# Side-chain edits in a minibinder against a DNA ligase 4 BRCT domain

The target is a BRCT domain of DNA ligase 4 from Coccidioides immitis, and the binder is a 78-residue minibinder. All structures and binding effects described here are computed predictions, and none is measured.

Target sequence: LRGWLFKNQVLHFVKRRSDSMLSLPLRLASNLARFAGASVANELEDKSITHVVIDTDSQPADVSALRSAISKRVAAGRRIPHLVTIAWIQDSWKAESLLDEERFAP

Starting design: SKKKYKVEAAGEDREYTEDELPKKMIKLVMDKIVEGVVDAYKYFRENIASKLPPGVSRAITAIFFALFGFYLYVMDAL

Predicted structure:
Amino acid sequence: LRGWLFKNQVLHFVKRRSDSMLSLPLRLASNLARFAGASVANELEDKSITHVVIDTDSQPADVSALRSAISKRVAAGRRIPHLVTIAWIQDSWKAESLLDEERFAP
Amino acid sequence: SKKKYKVEAAGEDREYTEDELPKKMIKLVMDKIVEGVVDAYKYFRENIASKLPPGVSRAITAIFFALFGFYLYVMDAL
């Protein structure tokens, strides 16, 4: 049930460009998602990615660059992964249901 | 490639007070422990749970959820 909440979801977590590693909030969200059944993709180029996850307080320039990178790396005709903040993971867990990704777009 | 970068990459060349250091150490330790708990739960769920009686598998799952729930509670309180 809750252990499979994110079943079939493949998440890619993106650190801020200024950071050398994922922030603590991103690491916590990754652990929560993995506990609840998600898979984690280590590269944006992974074609199985369903969601790209960023920190809630990411800078607009970083978000814009990420949207551009997503556009360039997603093959034509393929589903574009959702770009969401970590709140999507946290709130879906609390609700025990996958919430609408559009509510959590950065 | 991850040695002392964490402190300097954050632009933090600051002193920690006696009160701040224990809190930072607790967060780091909790982070490492929970990664292990998640790895262990994933391994159990994928490789062991189906080979056990359902009641035993459910009990072990409940223990993992209790541990993870405690972690979430503690991290929210920080």

The starting design lays two helices against a largely helical face of the target. From helix 1, binder Val34 touches target Asn31, while binder Val38 and Tyr41 meet target Phe35. Binder Asp31 and Asp39 form salt bridges with target Arg27 and Arg34, respectively, and binder Arg45 hydrogen-bonds to the target backbone. From helix 2, binder Phe65 and Phe68 also reach target Phe35, binder Tyr71 rests on target Leu28, and binder Leu72 sits against target Trp93.

Each design is an edit of the best binder so far, called the parent, and is compared with it.

## 1. Val38→Gln

Predicted binding, given Val38→Gln, drops sharply. In the parent, this helix 1 valine lies against target Arg34 and Phe35. With glutamine, the binder has no reliable placement on the target, so there are no new contacts to read. A longer, polar side chain probably fits poorly beside the phenyl ring and the arginine's hydrocarbon stem. Valine stays.

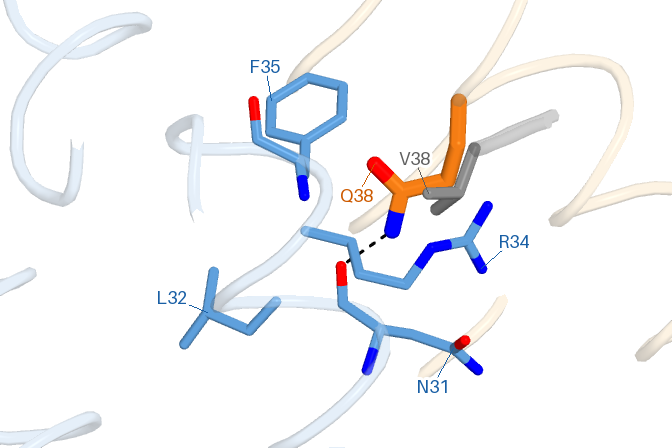
Val38→Gln, with the old side chain in gray, the new one in orange, and target Asn31, Leu32, Arg34 and Phe35 in blue. These views use one predicted model apiece and draw its polar contacts as dashes; the discussion ignores those that don't recur across predictions.

## 2. Tyr41→Leu

Carrying Tyr41→Leu, the binder forms a modelled interaction that is weaker than the parent's. The tyrosine on helix 1 contacts target Phe35, whereas the leucine design cannot be positioned with confidence. Leucine is hydrophobic too, which suggests that the reach or flat aromatic face of tyrosine matters here. The edit is dropped.

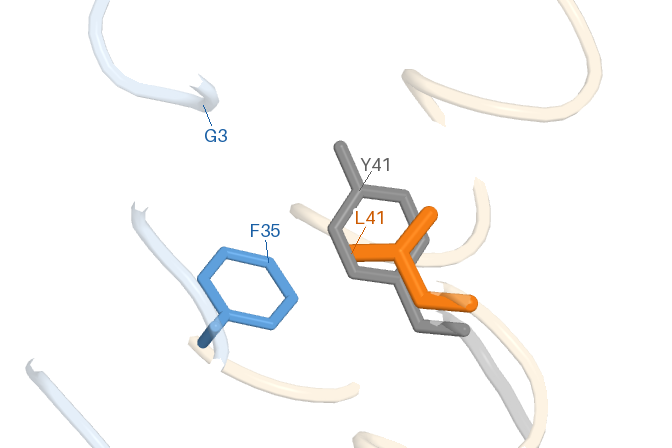
Tyr41→Leu beside target Gly3 and Phe35.

## 3. Arg45→Met

Binding after Arg45→Met is about unchanged in the prediction. The helix 1 arginine hydrogen-bonds to the backbone of target Gly3 and Phe35 and leans on target Trp4. Methionine keeps only the tryptophan contact, while binder Lys24 picks up contact with target Leu24. The hydrogen bonds may bring little net benefit, or the added packing may offset their loss. The parent stands.

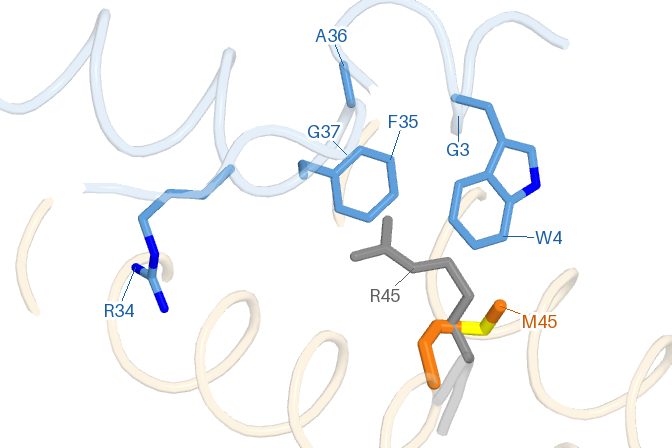
Arg45→Met with target Gly3, Trp4 and the stretch from Arg34 to Gly37.

## 4. Lys6→Gly

When introduced into this binder, Lys6→Gly has no clear effect on computed binding. Position 6 lies in a binder loop, and neither residue holds a lasting contact with the target, which probably explains why the side chain can go at little cost. The edit is not carried forward.

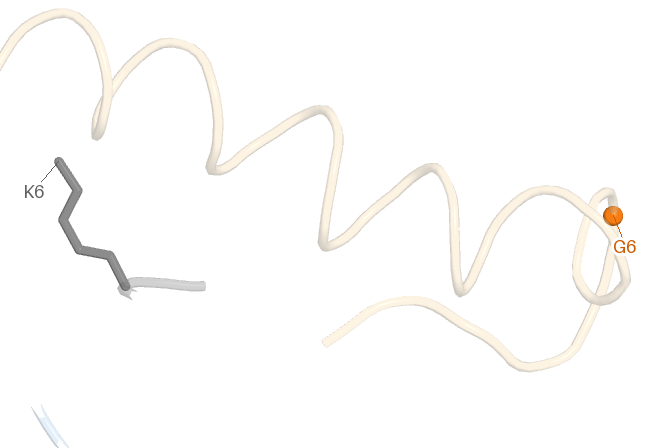
Lys6→Gly, with the old binder overlaid on the new pose and no target residue near enough to draw.

## 5. Val38→Ser

The model says Val38→Ser greatly weakens the interface. The valine's packing against target Arg34 and Phe35 gives way to an uncertain binding arrangement. Small serine and larger glutamine both fare badly, so the likely common cause is the loss of a well-fitted nonpolar surface. Valine is retained.

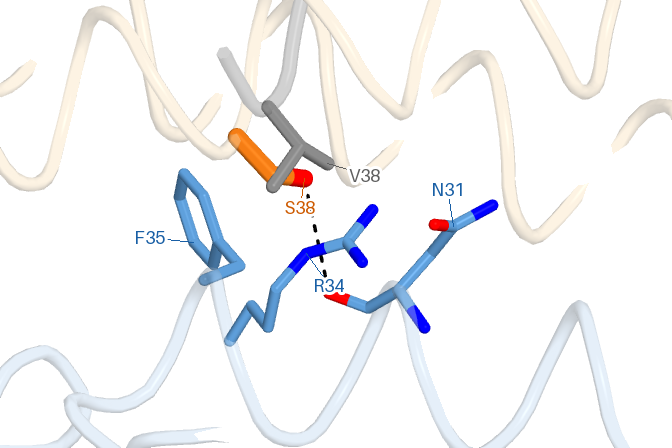
Val38→Ser facing target Asn31, Arg34 and Phe35.

## 6. Val34→Ala

With Val34→Ala, predicted binding rises sharply. The helix 1 valine presses on target Asn31, which alanine only brushes. Binder Tyr71 now packs against that asparagine and hydrogen-bonds to it, and binder Lys24 gains contact with target Leu24.

A plausible reading is that the branched valine crowds the site, and that trimming it lets neighbouring side chains settle around the asparagine. Alanine also generally suits a helix better than valine does. This design becomes the parent.

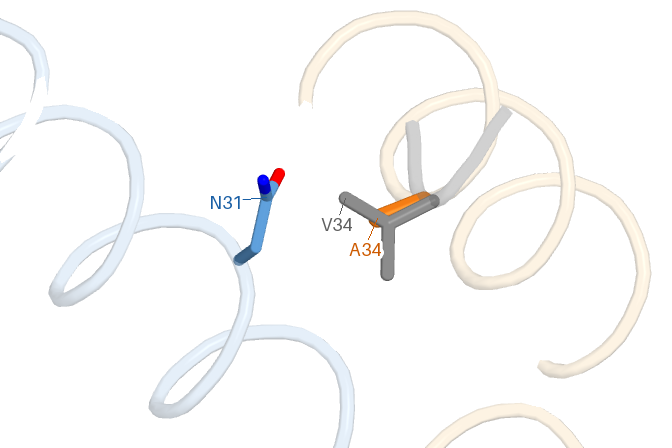
Val34→Ala next to target Asn31.

## 7. Asp31→Met

Carrying Asp31→Met, the binder is expected to hold the target more weakly than the parent does. The helix 1 aspartate touches target Leu24, forms a salt bridge with target Arg27 and hydrogen-bonds to target Asn31. Methionine lies against target Leu24, Arg27 and Leu28 but gives up the polar links, and binder Tyr71 loses its hold on target Asn31. Extra hydrophobic contact apparently does not repay the loss of this polar network. Aspartate stays.

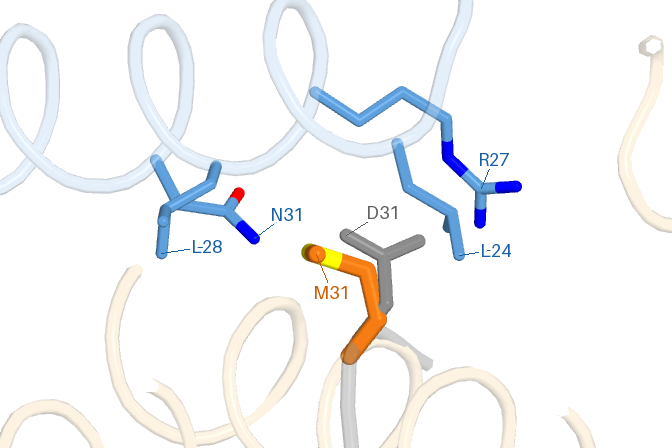
Asp31→Met among target Leu24, Arg27, Leu28 and Asn31.

## 8. Gly11→Ala

Computed binding after Gly11→Ala is essentially unchanged. In the parent, the backbone of this loop glycine hydrogen-bonds to the backbone of target Ser20. Alanine makes no persistent contact, so that bond seems to contribute little. The parent is kept.

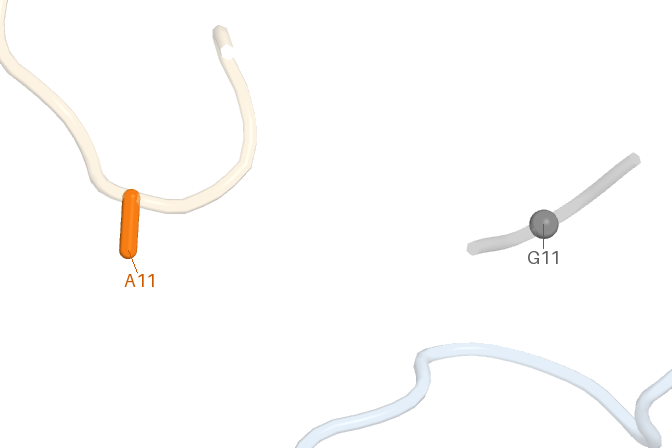
Gly11→Ala, with the old binder superimposed on the new pose and no target residue within drawing range.

## 9. Phe64→Val

When introduced into the parent, Phe64→Val severely impairs predicted binding. The helix 2 phenylalanine only grazes target Phe35, while valine packs against it, and binder Asp13 gains contact with target Ser18. These contacts do not explain the loss. The large ring may support the binder's own helix packing, but that is conjecture. Phenylalanine stays.

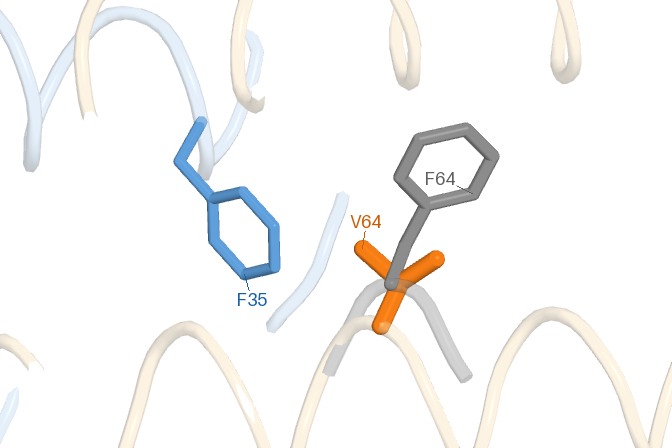
Phe64→Val near target Phe35.

## 10. Gly11→Ile

The model says Gly11→Ile leaves the interface about as strong as before. Like alanine, isoleucine loses the loop's backbone bond to target Ser20 and finds no stable partner. Elsewhere, binder Glu35 forms a salt bridge with target Arg27, while binder Lys32 brings a like charge close to it, and these effects may cancel. The edit is not adopted.

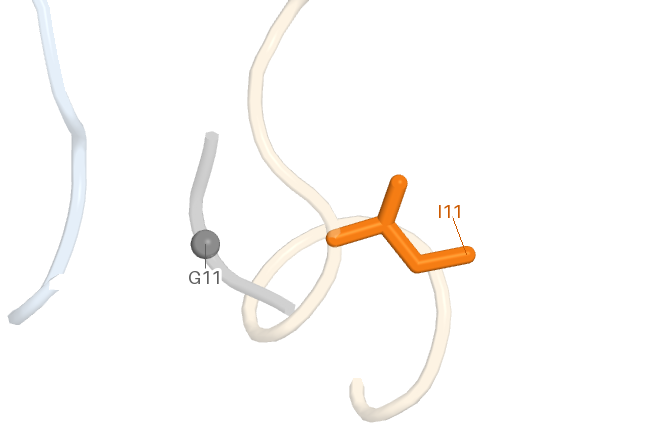
Gly11→Ile, with the old binder laid over the new pose and no target residue close enough to show.

## 11. Leu72→Phe

Modelled binding, given Leu72→Phe, falls steeply. The helix 2 leucine rests on target Trp93, and the phenylalanine design yields no trustworthy pose. Aromatic rings often pair well with tryptophan, but this one may be too bulky or rigid for the space. Leucine stays.

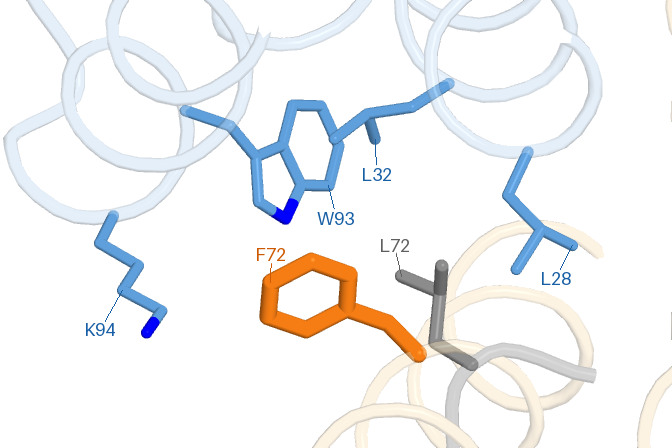
Leu72→Phe with target Leu28, Leu32, Trp93 and Lys94.

## 12. Leu72→Val

Carrying Leu72→Val, the binder forms a predicted interaction far weaker than the parent's. Valine is a carbon shorter and scarcely reaches target Trp93, where leucine makes full contact. Hydrophobic character alone seems insufficient without the length to meet the ring. The parent stands.

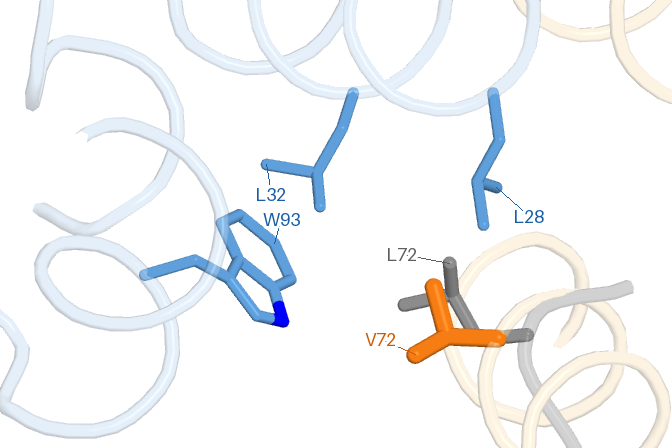
Leu72→Val facing target Leu28, Leu32 and Trp93.

## 13. Leu72→Ile

Binding after Leu72→Ile is greatly reduced in the model. Isoleucine loses the contact with target Trp93 and only skims target Leu28 and Leu32. Binder Tyr71 stops packing against target Asn31. Binder Arg14 and Lys32 approach the like charges of target Arg16 and Arg27, respectively, although binder Glu35 gains a salt bridge to the latter.

Isoleucine matches leucine in size but branches nearer the backbone. Taken with phenylalanine and valine, it points to a need for leucine's particular shape, and leucine is retained.

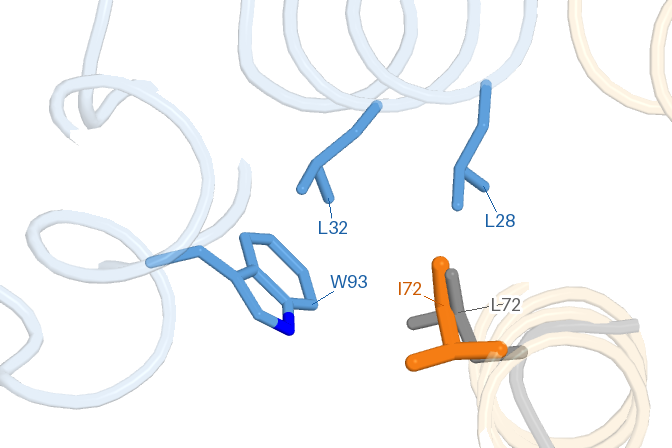
Leu72→Ile beside target Leu28, Leu32 and Trp93.

## 14. Lys24→Leu

When introduced into this binder, Lys24→Leu improves predicted binding. The helix 1 lysine lies against target Leu24, and the new leucine touches it only lightly, so direct packing does not account for the gain.

The added contacts come from a binder loop. The backbone of binder Ala10 hydrogen-bonds to target Arg27 and to the backbone of target Leu24, and binder Glu12 forms a salt bridge with target Arg16. The edit may help indirectly, by letting this loop settle against the target. This design becomes the parent, carrying Val34→Ala/Lys24→Leu.

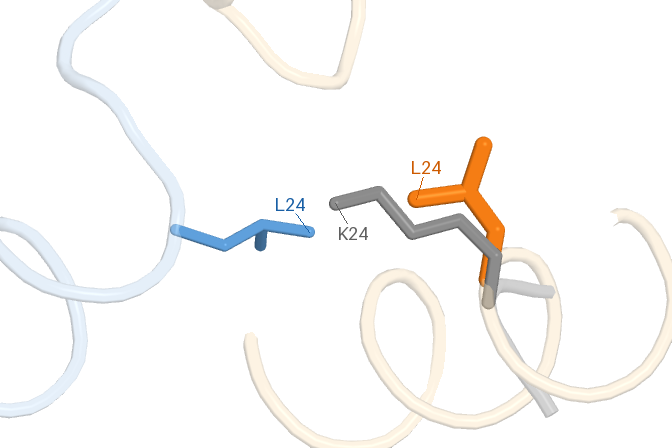
The binder's Lys24→Leu edit next to the target's Leu24.

## 15. Phe68→Thr

The model says Phe68→Thr weakens the interface drastically. The helix 2 phenylalanine spans target Asn31, Leu32 and Phe35, while threonine reaches only the last of these. The binder loop also changes partners, giving up links to target Arg17, Leu24 and Arg27 for others with target Ser18, Asp19 and Ser20. A small polar residue probably cannot replace the ring's broad cover of the target helix. The edit is dropped.

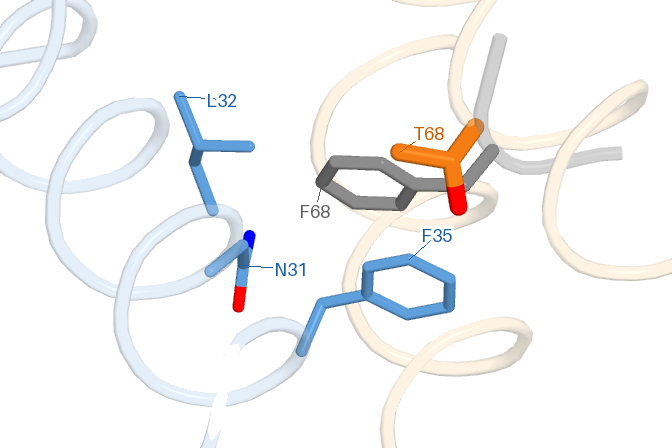
Phe68→Thr against target Asn31, Leu32 and Phe35.

## 16. Glu35→Ser

Predicted binding, given Glu35→Ser, stays about level. At this helix 1 position, both residues make only glancing contact with target Asn31 and Arg34. Binder Ala10 loses its backbone bond to target Leu24, suggesting that this bond is not essential by itself. The parent is kept.

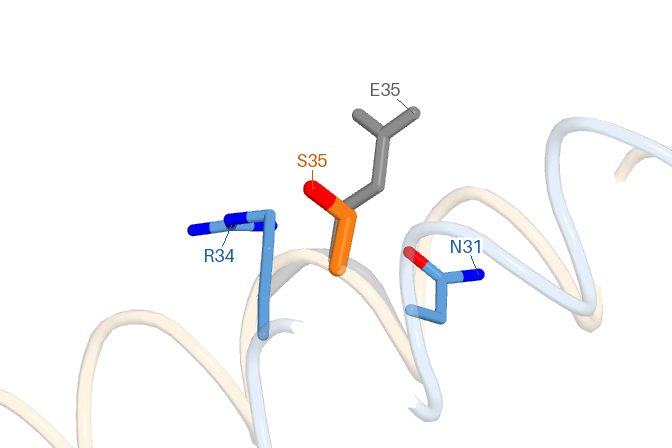
Glu35→Ser near target Asn31 and Arg34.

## 17. Ala10→Asp

Carrying Ala10→Asp, the binder has a weaker computed interaction than the parent. The loop alanine uses its backbone to bond with target Leu24 and Arg27. Aspartate touches target Ser23 and Leu24, hydrogen-bonds to the latter's backbone, and bonds through its own backbone to target Arg16.

Binder Asp13 loses its salt bridge with target Arg17, although a like-charge approach between binder Glu12 and target Asp55 also disappears. The contacts are mixed, but the rearranged loop may fit less well overall. Alanine stays.

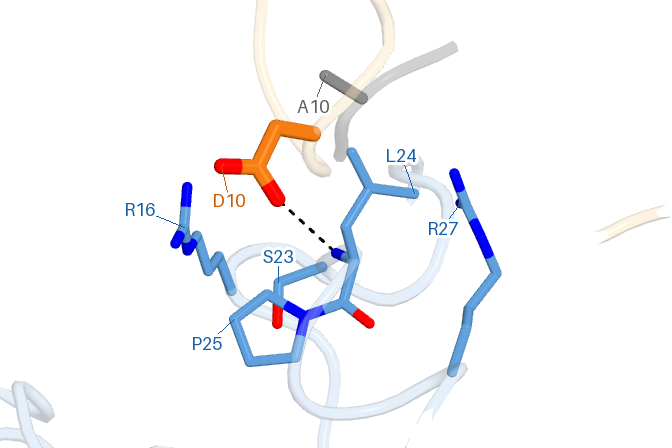
Ala10→Asp with target Arg16, Ser23, Leu24, Pro25 and Arg27.

## 18. Phe65→His

Binding after Phe65→His is predicted to be about the same. The helix 2 phenylalanine contacts target Arg2 and Phe35. Histidine keeps only the latter, and binder Ala34 now packs against target Asn31. A smaller, more polar ring appears adequate here, but with no clear gain the parent stands.

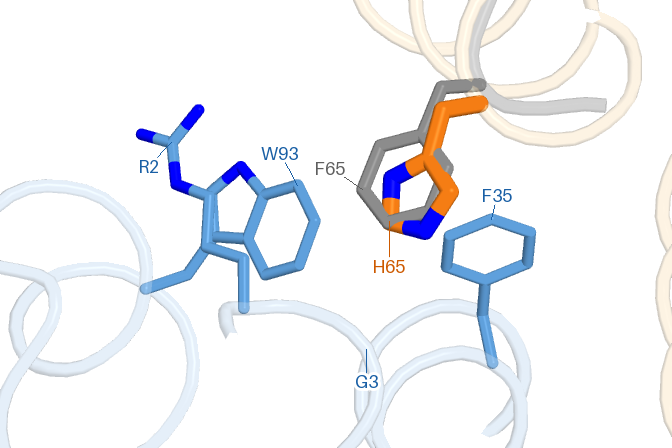
Phe65→His among target Arg2, Gly3, Phe35 and Trp93.

## The final design

The best design overall carries Val34→Ala/Lys24→Leu, and its predicted binding is far better than that of the starting design.

Final sequence: SKKKYKVEAAGEDREYTEDELPKLMIKLVMDKIAEGVVDAYKYFRENIASKLPPGVSRAITAIFFALFGFYLYVMDAL

The interface is modelled with confidence. Both binder helices cover the target surface from Leu24 to Phe35, while the binder loop from Ala9 to Asp13 reaches target Arg16, Arg17, Leu24 and Arg27.

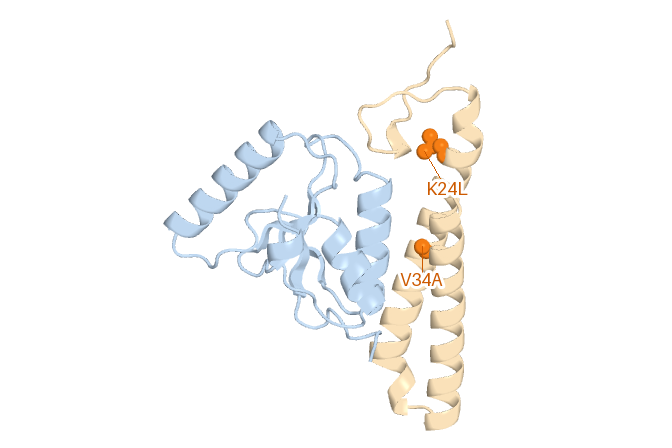
The whole final complex, with the target in pale blue, the binder in pale orange and the Val34→Ala/Lys24→Leu side chains as orange spheres.

## What this target wants from a binder

The predictions favor closely fitted hydrophobic side chains over target Leu32, Phe35 and Trp93. On the binder, that means a compact nonpolar valine at 38, aromatic rings at 41 and 68, and leucine specifically at 72. They also favor keeping binder Phe64, despite its slight direct contact.

Around target Arg27 and Asn31, they favor room for polar contacts: a small alanine at binder position 34, with binder Asp31 and Tyr71 as bonding partners. Leucine is preferred to lysine at binder position 24, and alanine to aspartate at 10, possibly through the way the loop sits. Binder positions 6, 11, 35, 45 and 65 tolerate the replacements tried, without clear benefit.

The binder edits to avoid, by these predictions, are polar residues at 38, smaller nonaromatic residues at 41, 64 or 68, a change of size or branching at 72, and trading the charge at 31 for hydrophobic bulk.